Q: The target is Protein enhancer of rudimentary-like, from Diptera.

Target sequence: MSHTILLVQPGACPQSRTFCDYESLNECMEGVCKSYEDHLKKLYPNKRTIKYEIGQLFDFIDTMRDICCLVYQKTTRTYAPFNKKWIKDKLYVMLRSAS

Starting antibody Fv, numbered sequentially along each chain: VH: EVQLVESGGGLVQPGGSLRLSCAASGFTVSNYWMNWVRQAPGKGLEWVGEIKNDAEGGTTHYAESVKGRFTISRDDSKNSLYLQMNSLKTEDTAVYYCARLNIDLPISPIDVNPESPWGQGTTVTVSS VL: DIVMTQTPLSLSVTPGQPASISCKSSQSLVNSKGRTFLNWVLQKPGQSPQRLIYEASNRASGVPDRFSGSGSGTDFTLKISRVEAEDVGVYYCMQDLSLVTFGQGTKLEIK

This is the structural model for those sequences.
Amino acid sequence: MSHTILLVQPGACPQSRTFCDYESLNECMEGVCKSYEDHLKKLYPNKRTIKYEIGQLFDFIDTMRDICCLVYQKTTRTYAPFNKKWIKDKLYVMLRSAS
Amino acid sequence: EVQLVESGGGLVQPGGSLRLSCAASGFTVSNYWMNWVRQAPGKGLEWVGEIKNDAEGGTTHYAESVKGRFTISRDDSKNSLYLQMNSLKTEDTAVYYCARLNIDLPISPIDVNPESPWGQGTTVTVSS
Amino acid sequence: DIVMTQTPLSLSVTPGQPASISCKSSQSLVNSKGRTFLNWVLQKPGQSPQRLIYEASNRASGVPDRFSGSGSGTDFTLKISRVEAEDVGVYYCMQDLSLVTFGQGTKLEIK
Repeated sequence: MSHTILLVQPGACPQSRTFCDYESLNECMEGVCKSYEDHLKKLYPNKRTIKYEIGQLFDFIDTMRDICCLVYQKTTRTYAPFNKKWIKDKLYVMLRSAS
Repeated sequence: EVQLVESGGGLVQPGGSLRLSCAASGFTVSNYWMNWVRQAPGKGLEWVGEIKNDAEGGTTHYAESVKGRFTISRDDSKNSLYLQMNSLKTEDTAVYYCARLNIDLPISPIDVNPESPWGQGTTVTVSS
Repeated sequence: DIVMTQTPLSLSVTPGQPASISCKSSQSLVNSKGRTFLNWVLQKPGQSPQRLIYEASNRASGVPDRFSGSGSGTDFTLKISRVEAEDVGVYYCMQDLSLVTFGQGTKLEIK
């Protein structure tokens, strides 16, 4: 659908900046969830199942120094930048429709 | 550590106003649905109202007993929840709690024990 | 409004014996996705309420295995397999499908 680039600075150090690219916005949003799920697995290695609510995912996103994404726009042939609030809103809509 | 602390309770005359505060730590209030619950002396728990997370637009809902008199708001810069109480009645005398009651969009396949913090409560007494 | 009705309203139990509390809702608490919006909350003497059970049958963090929840639709049960002195307090069922409603509470005492 729309190629999407996720830009993340997890901590204060600029050297921690990283990016991932995805074939679609939905895959990018799934990638954000996957990152939190991996974090939870590290925190709770002895739990067989770990289920979380959306607020916990959003708190995790808030721990990052910076996060945004660039989404390809067919109409302009450019990438539009979207901030943390937009990412949270998109995650909410996506996860609400899947549940 | 997730924590909620209420303040602002006190003695007020019927028809008066009072503003309660709820300070949160260990989580961001705008990421969650937040609730006010009250308990009159010797009585059970009574839901007062809610404010939804930012993703739901921060919309509010109220119990019929307080609709039009009470207003819930949030200040994200202070990570705090508020209850503005106007036109107070003797029936509003209670301990007031702020609480996270709802589990919004549980996400599989991993089950986390979701926290449901309640504050310690603040007492409001409405009497002549 | 969804009305929540608890029985009994008071319960006196010998330590080590089981206890059972029933909660009935005026409407189904199951949404179209199969999720159940029934919770159990305990208020111990002099303390703030705390959640015991969410989604009808899941124990909250730190809740002992002797607590179990069951039921579906409109009929729900909280069971304590062996009551201990620390279990005294008032137990509320709570729905959060449509706004929030509490049952009347069940006071648990030790004989």

A: All structures and binding effects here are computed predictions, not measurements.

Q: If we make heavy-chain Y32W/P114V, do we lose affinity?

A: No, we are predicted to gain it. In CDR-H1, tryptophan keeps tyrosine's packing against target E53, G55 and D59 and its hydrogen bond to D59. It trades bonds to the target backbone at G55 and Q56 for packing on Q56. Heavy-chain 114 only grazes target E53 either way. The broader ring may cover this helix better, though the replacements come as a pair. Both carry forward.

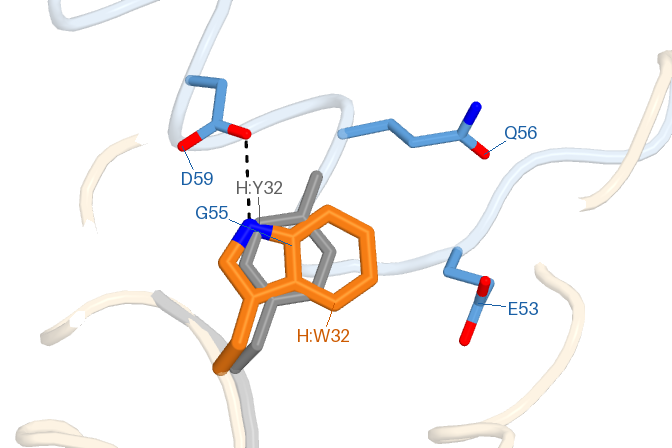
Heavy-chain Y32W beside target E53, G55, Q56 and D59, with the old side chain gray, the new one orange and target residues blue. Dashes in these pictures mark polar contacts in a single prediction; some don't hold up in repeat predictions, and the text doesn't count them.

Q: Is the heavy-chain T28G/W32F/D104W mutant worse at binding than the best design so far?

A: No, they're predicted to be comparable. Glycine loses threonine's hydrogen bond to target D62, and phenylalanine cannot donate tryptophan's bond to D59. In CDR-H3, the new tryptophan rests against target I54 and R96, perhaps offsetting those losses. The mutant is not kept.

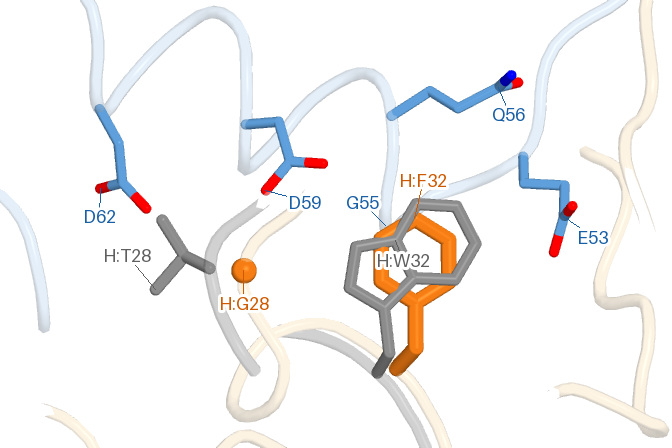
Heavy-chain W32F/T28G with target E53, G55, Q56, D59 and D62.

Q: What happens to binding when the binder carries heavy-chain I110L/E115Y?

A: Binding probably stays level. Leucine gives up isoleucine's packing on target T49 and I50 and its backbone bonds to I50 and K51, while heavy-chain 115 remains peripheral. New contacts, including heavy-chain P106 against target Y52, may compensate. Neither replacement is retained.

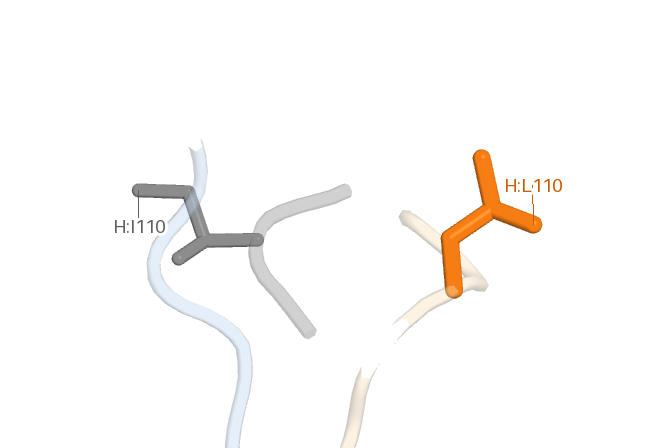
Heavy-chain I110L, with the old binder laid onto the new pose and no target residue close enough to draw.

Q: In which direction does heavy-chain A55P/L105A/S108G shift affinity?

A: Upward; predicted affinity rises. In CDR-H2, proline keeps alanine's contact with target Y92 and adds D89. Shortening heavy-chain 105 preserves contact with target I54 but releases R96, which heavy-chain W33 now meets. Heavy-chain 108 stays at the margin. A stiffer CDR-H2 or a less crowded CDR-H3 could help, but their shares can't be separated. All three carry forward.

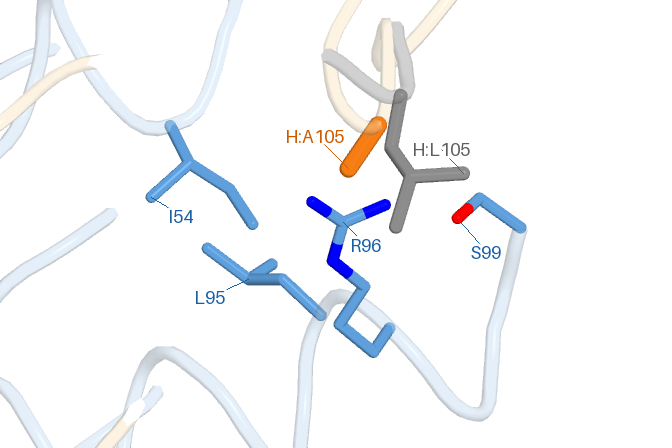
Heavy-chain L105A with target I54, L95, R96 and S99.

Q: How does heavy-chain N31V/I107G with light-chain N31T alter the interaction?

A: The predicted interaction is greatly diminished, and no reliable pose emerges. Valine cannot reproduce heavy-chain N31's hydrogen bonds to target D59, D62 and K88, and glycine removes the side chain lying against target Y52 and L95. Light-chain N31's bond to the backbone of target S99 is also at risk. Any of these could matter, and the mutant is dropped.

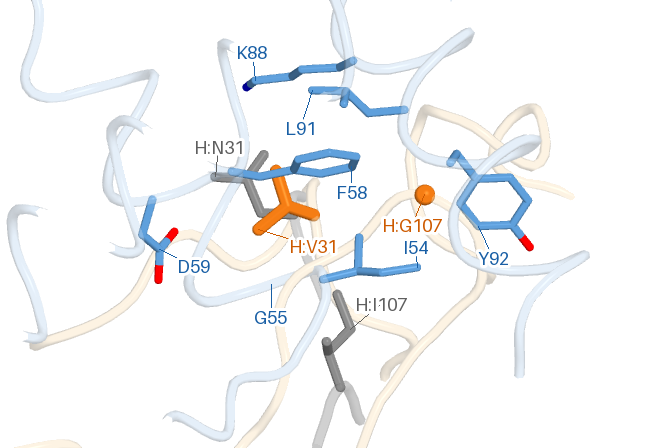
Heavy-chain N31V/I107G laid onto the earlier design's pose, with target I54, G55, F58, D59, K88, L91 and Y92.

Q: If heavy-chain W32Y is made, does binding suffer?

A: Yes, it is predicted to suffer. Tyrosine recovers its bonds to the target backbone at G55 and Q56, and heavy-chain R100 regains a salt bridge to target E53, so the contacts don't explain the decline. This lone replacement does show that tryptophan is favored here, and it stays.

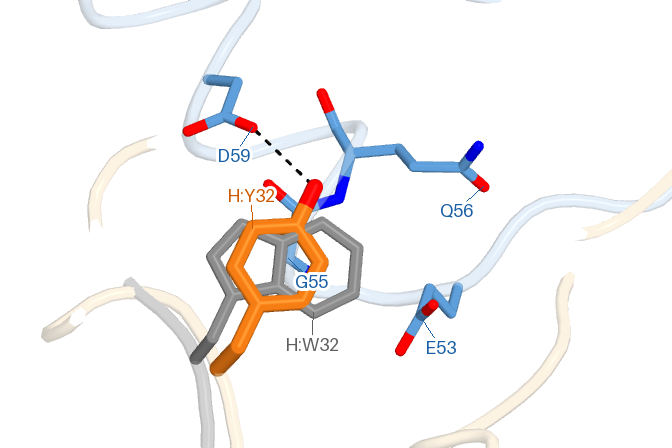
Heavy-chain W32Y with target E53, G55, Q56 and D59.

Q: If we combine heavy-chain W32Y with light-chain R35S, do we lose affinity?

A: Yes, predicted affinity falls steeply. Tyrosine again bonds to target G55, Q56 and D59, but no longer packs against E53. Serine loses arginine's faint contact with target S99, and heavy-chain D104 loses backbone bonds to target E53 and I54. The drop exceeds that for tyrosine alone, suggesting that light-chain R35 supports the interface indirectly. Neither replacement is kept.

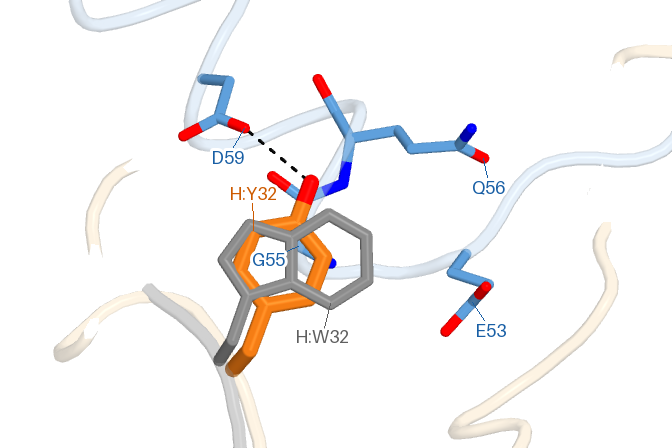
Heavy-chain W32Y in this pairing, with target E53, G55, Q56 and D59.

Q: Is heavy-chain F27Y/T28V with light-chain N31R worse at binding than the best design so far?

A: Yes, far worse in the prediction. Heavy-chain 27 still only brushes target D59, and heavy-chain 28 keeps its backbone bond to it. Arginine loses light-chain N31's bond to target S99, and heavy-chain W33 leaves target R96. These modest changes don't fully explain so large a drop. The mutant is set aside.

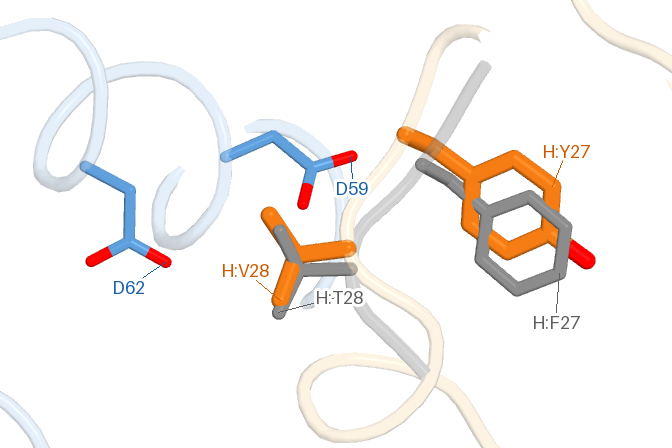
Heavy-chain T28V/F27Y with target D59 and D62.

Q: What happens to binding with heavy-chain D104E/P106I/P109Q?

A: Binding probably deteriorates. Isoleucine trades proline's contact with target K51 for Y52, E53, I54 and L95, and glutamine makes a backbone bond to T49. Glutamate, however, loses aspartate's salt bridge to target R96 and its hold on I54. That, or the flexibility from removing two prolines, may outweigh the new packing. None carries forward.

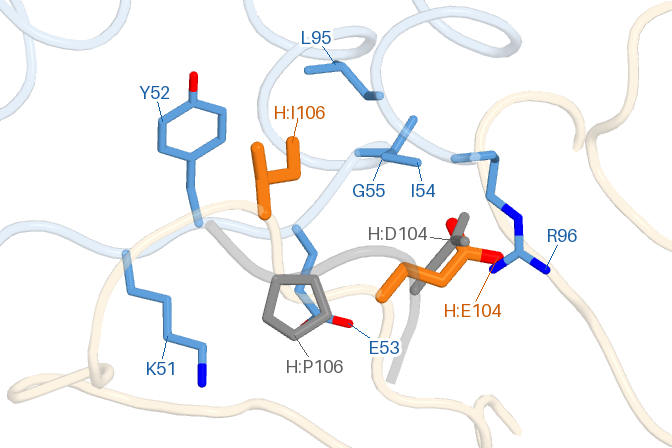
Heavy-chain D104E/P106I with target K51, Y52, E53, I54, G55, L95 and R96.

Q: Which way does heavy-chain N31D/D54N shift affinity?

A: Sharply downward, by prediction, with no trustworthy pose. Heavy-chain N31 ordinarily bonds to target D59, D62 and K88. Aspartate lacks its donor amide and would put a negative charge beside two acids. That is a plausible cause, though changing heavy-chain D54, which rests on target Y92, may contribute. Both are discarded.

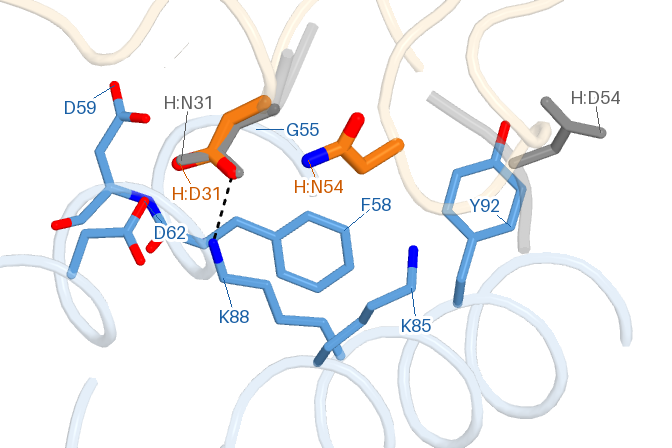
Heavy-chain N31D/D54N with target G55, F58, D59, D62, K85, K88 and Y92.

Q: How does heavy-chain D54E alter the interaction?

A: The modelled interaction is enhanced. The longer acid leaves target Y92 and just reaches K85. Heavy-chain E56 now packs against and hydrogen-bonds to target Y92, and heavy-chain T28 bonds to target D62, although some packing on target I54, D89 and R96 goes. The benefit may be indirect, with CDR-H2 settling better around the target's tyrosine. This replacement carries forward.

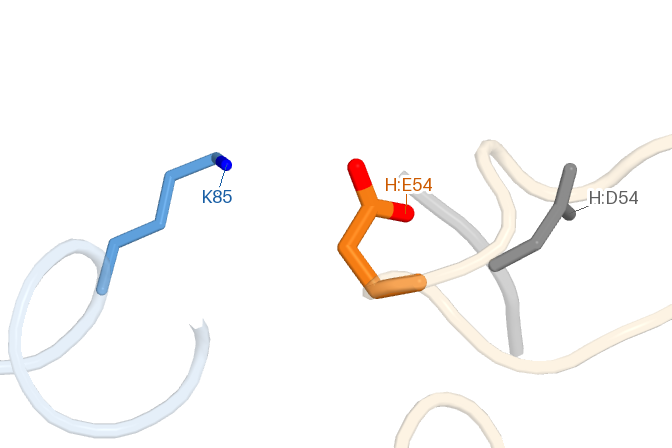
Heavy-chain D54E near target K85, with the old binder laid onto the new pose.

Q: If heavy-chain T28N/D111W is made, does binding suffer?

A: No, it is expected to hold steady. Asparagine preserves threonine's bonds to target D59 and D62. Tryptophan leans on target T49 but loses aspartate's backbone pairing with T49 and I50 and its packing on I50 and K51. The contacts leave unclear why this is tolerated. The best design so far is unchanged.

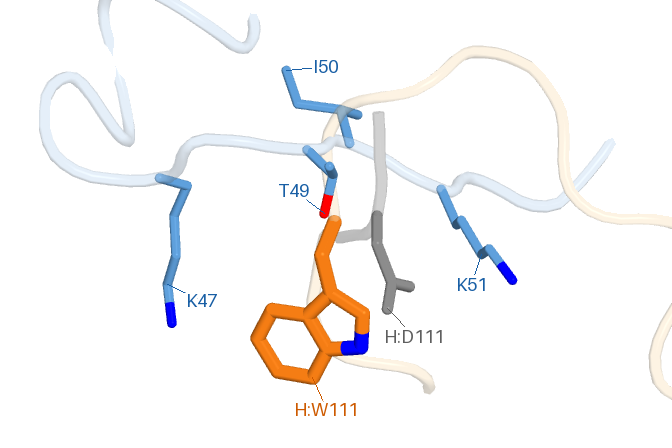
Heavy-chain D111W with target K47, T49, I50 and K51.

Q: If we make heavy-chain I103R, do we lose affinity?

A: Yes, computed affinity falls a long way. Isoleucine lies against target E53, whereas arginine finds no lasting contact despite its complementary charge. Heavy-chain D111 also loses packing on target I50 and K51, and heavy-chain V112 on target L40. New contacts elsewhere don't rescue it. Isoleucine may help shape CDR-H3, and it stays.

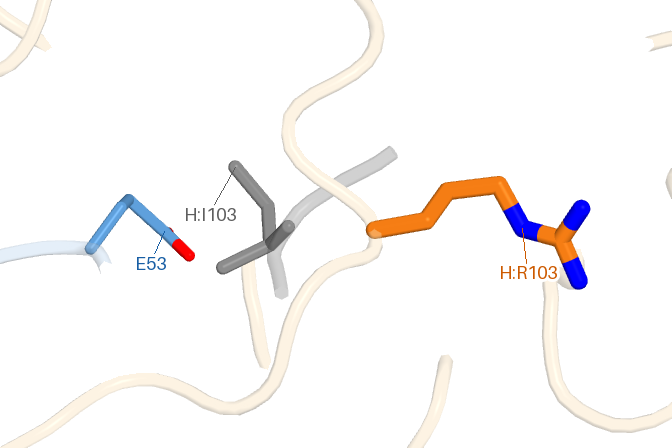
Heavy-chain I103R with target E53.

Q: Is heavy-chain E56R/N102Y/A105L worse at binding than the best design so far?

A: Yes, it is predicted to be much worse. Arginine keeps glutamate's contacts with target Y92 but forfeits the salt bridge to R96, and heavy-chain D104 loses its own bridge there. Leucine adds packing on target I54, Y92, L95 and R96, while heavy-chain 102 stays marginal. Lost charge pairing may outweigh the extra hydrophobic contact. The mutant is dropped.

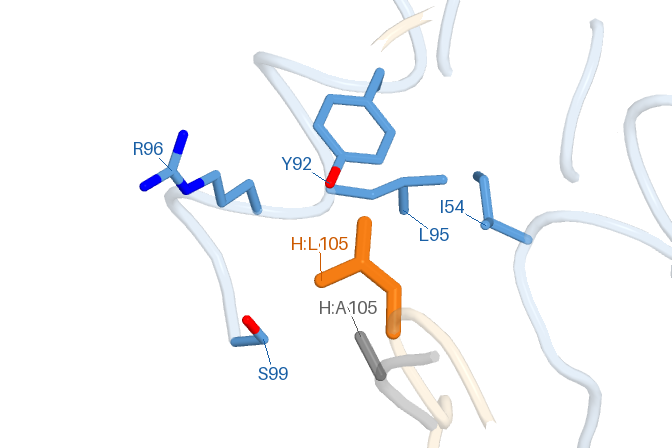
Heavy-chain A105L with target I54, Y92, L95, R96 and S99.

Q: What happens to binding with heavy-chain P55K/I107W/P109M?

A: Binding probably deteriorates severely, and the binder can't be placed with confidence. Beforehand, heavy-chain P55 sits on target F58 and Y92, heavy-chain I107 nestles among target Y52, E53, I54 and L95, and heavy-chain P109 pairs with the backbone of target I50. Tryptophan may be too bulky, and losing the prolines may loosen both loops. None is kept.

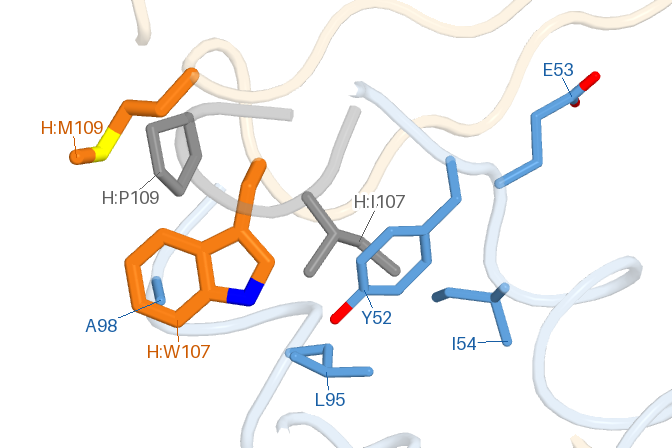
Heavy-chain I107W/P109M with target Y52, E53, I54, L95 and A98.

Q: In which direction does heavy-chain T28D/D111S with light-chain K33S shift affinity?

A: Downward; predicted affinity drops substantially. Aspartate replaces threonine's hydrogen bond to target D62 with a close approach of like charges. Heavy-chain S111 bonds to the backbone of target K51 but loses the pairing with T49 and I50. The light-chain serine loses lysine's bond to target S97 and most contact with S99. Repulsion and lost contacts may both contribute, and the mutant is set aside.

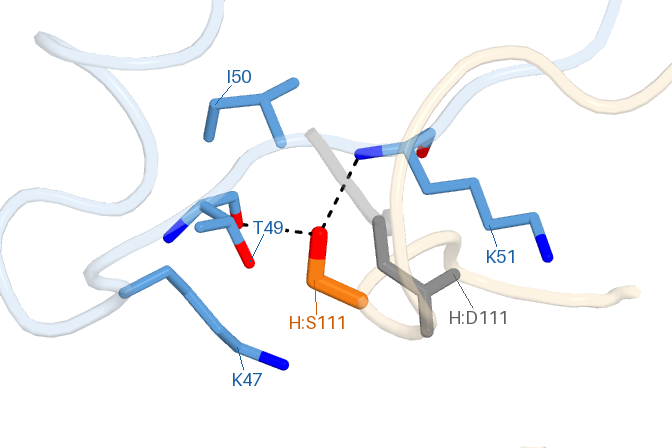
Heavy-chain D111S with target K47, T49, I50 and K51.

Q: How does heavy-chain N102D/D104E/D111N alter the interaction?

A: The predicted interaction is diminished. Glutamate keeps the salt bridge to target R96 and adds contact with I54. Asparagine loses the backbone bond to target T49, and heavy-chain I110 loses its bond to target Y52. Heavy-chain D102 brings an acid near target E53, though they hardly touch. Weaker backbone pairing may be responsible, but no replacement is isolated. None carries forward.

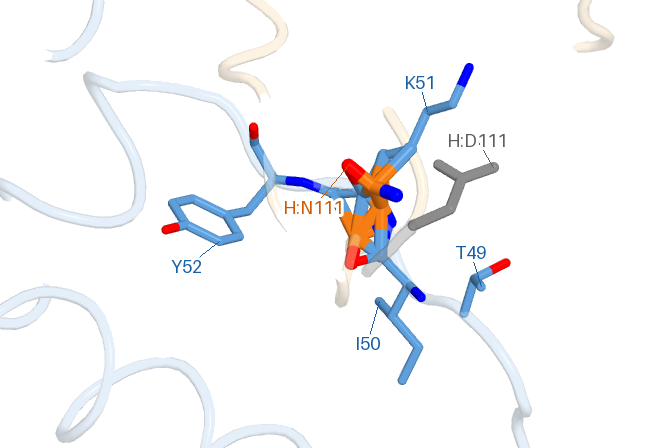
Heavy-chain D111N with target T49, I50, K51 and Y52.

Q: Which design is best overall?

A: The one carrying heavy-chain Y32W/D54E/A55P/L105A/S108G/P114V. It is predicted to bind far better than the start, with a confidently modelled interface.

Its sequence: VH: EVQLVESGGGLVQPGGSLRLSCAASGFTVSNWWMNWVRQAPGKGLEWVGEIKNEPEGGTTHYAESVKGRFTISRDDSKNSLYLQMNSLKTEDTAVYYCARLNIDAPIGPIDVNVESPWGQGTTVTVSS VL: DIVMTQTPLSLSVTPGQPASISCKSSQSLVNSKGRTFLNWVLQKPGQSPQRLIYEASNRASGVPDRFSGSGSGTDFTLKISRVEAEDVGVYYCMQDLSLVTFGQGTKLEIK

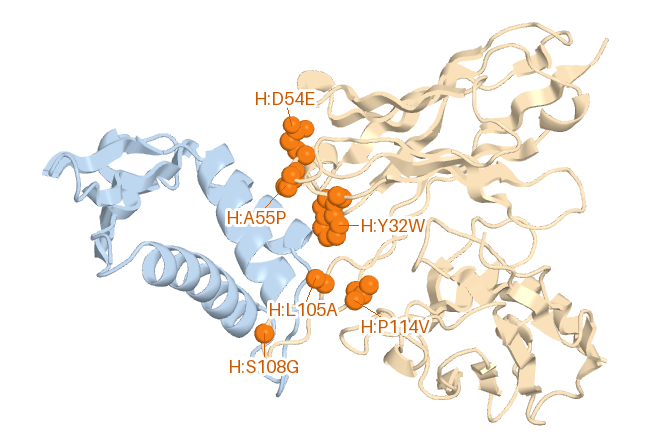
The whole final complex, with the target pale blue, the binder pale orange and side chains that differ from the start as orange spheres.

Q: What does this target want from a binder?

A: In CDR-H1, the predictions favor neutral hydrogen-bond donors facing target D59 and D62: heavy-chain T28, N31 and W32, with tryptophan preferred to tyrosine. In CDR-H2, they favor glutamate over aspartate at heavy-chain 54, alongside P55 and E56 against target Y92. Two acids, heavy-chain E56 and D104, pair with target R96.

In CDR-H3, the favored design uses aliphatic heavy-chain I103, I107, I110 and V112, with backbone pairing along target T49 to Y52 and small residues at heavy-chain 105 and 108. Light-chain K33 reaches target S97 and S99.

The predictions argue directly against arginine at heavy-chain 103. Less certainly, since these come in combinations, they disfavor acids at heavy-chain 28 or 31, a positive charge at heavy-chain 56, glycine or tryptophan at heavy-chain 107, and serine at light-chain 35.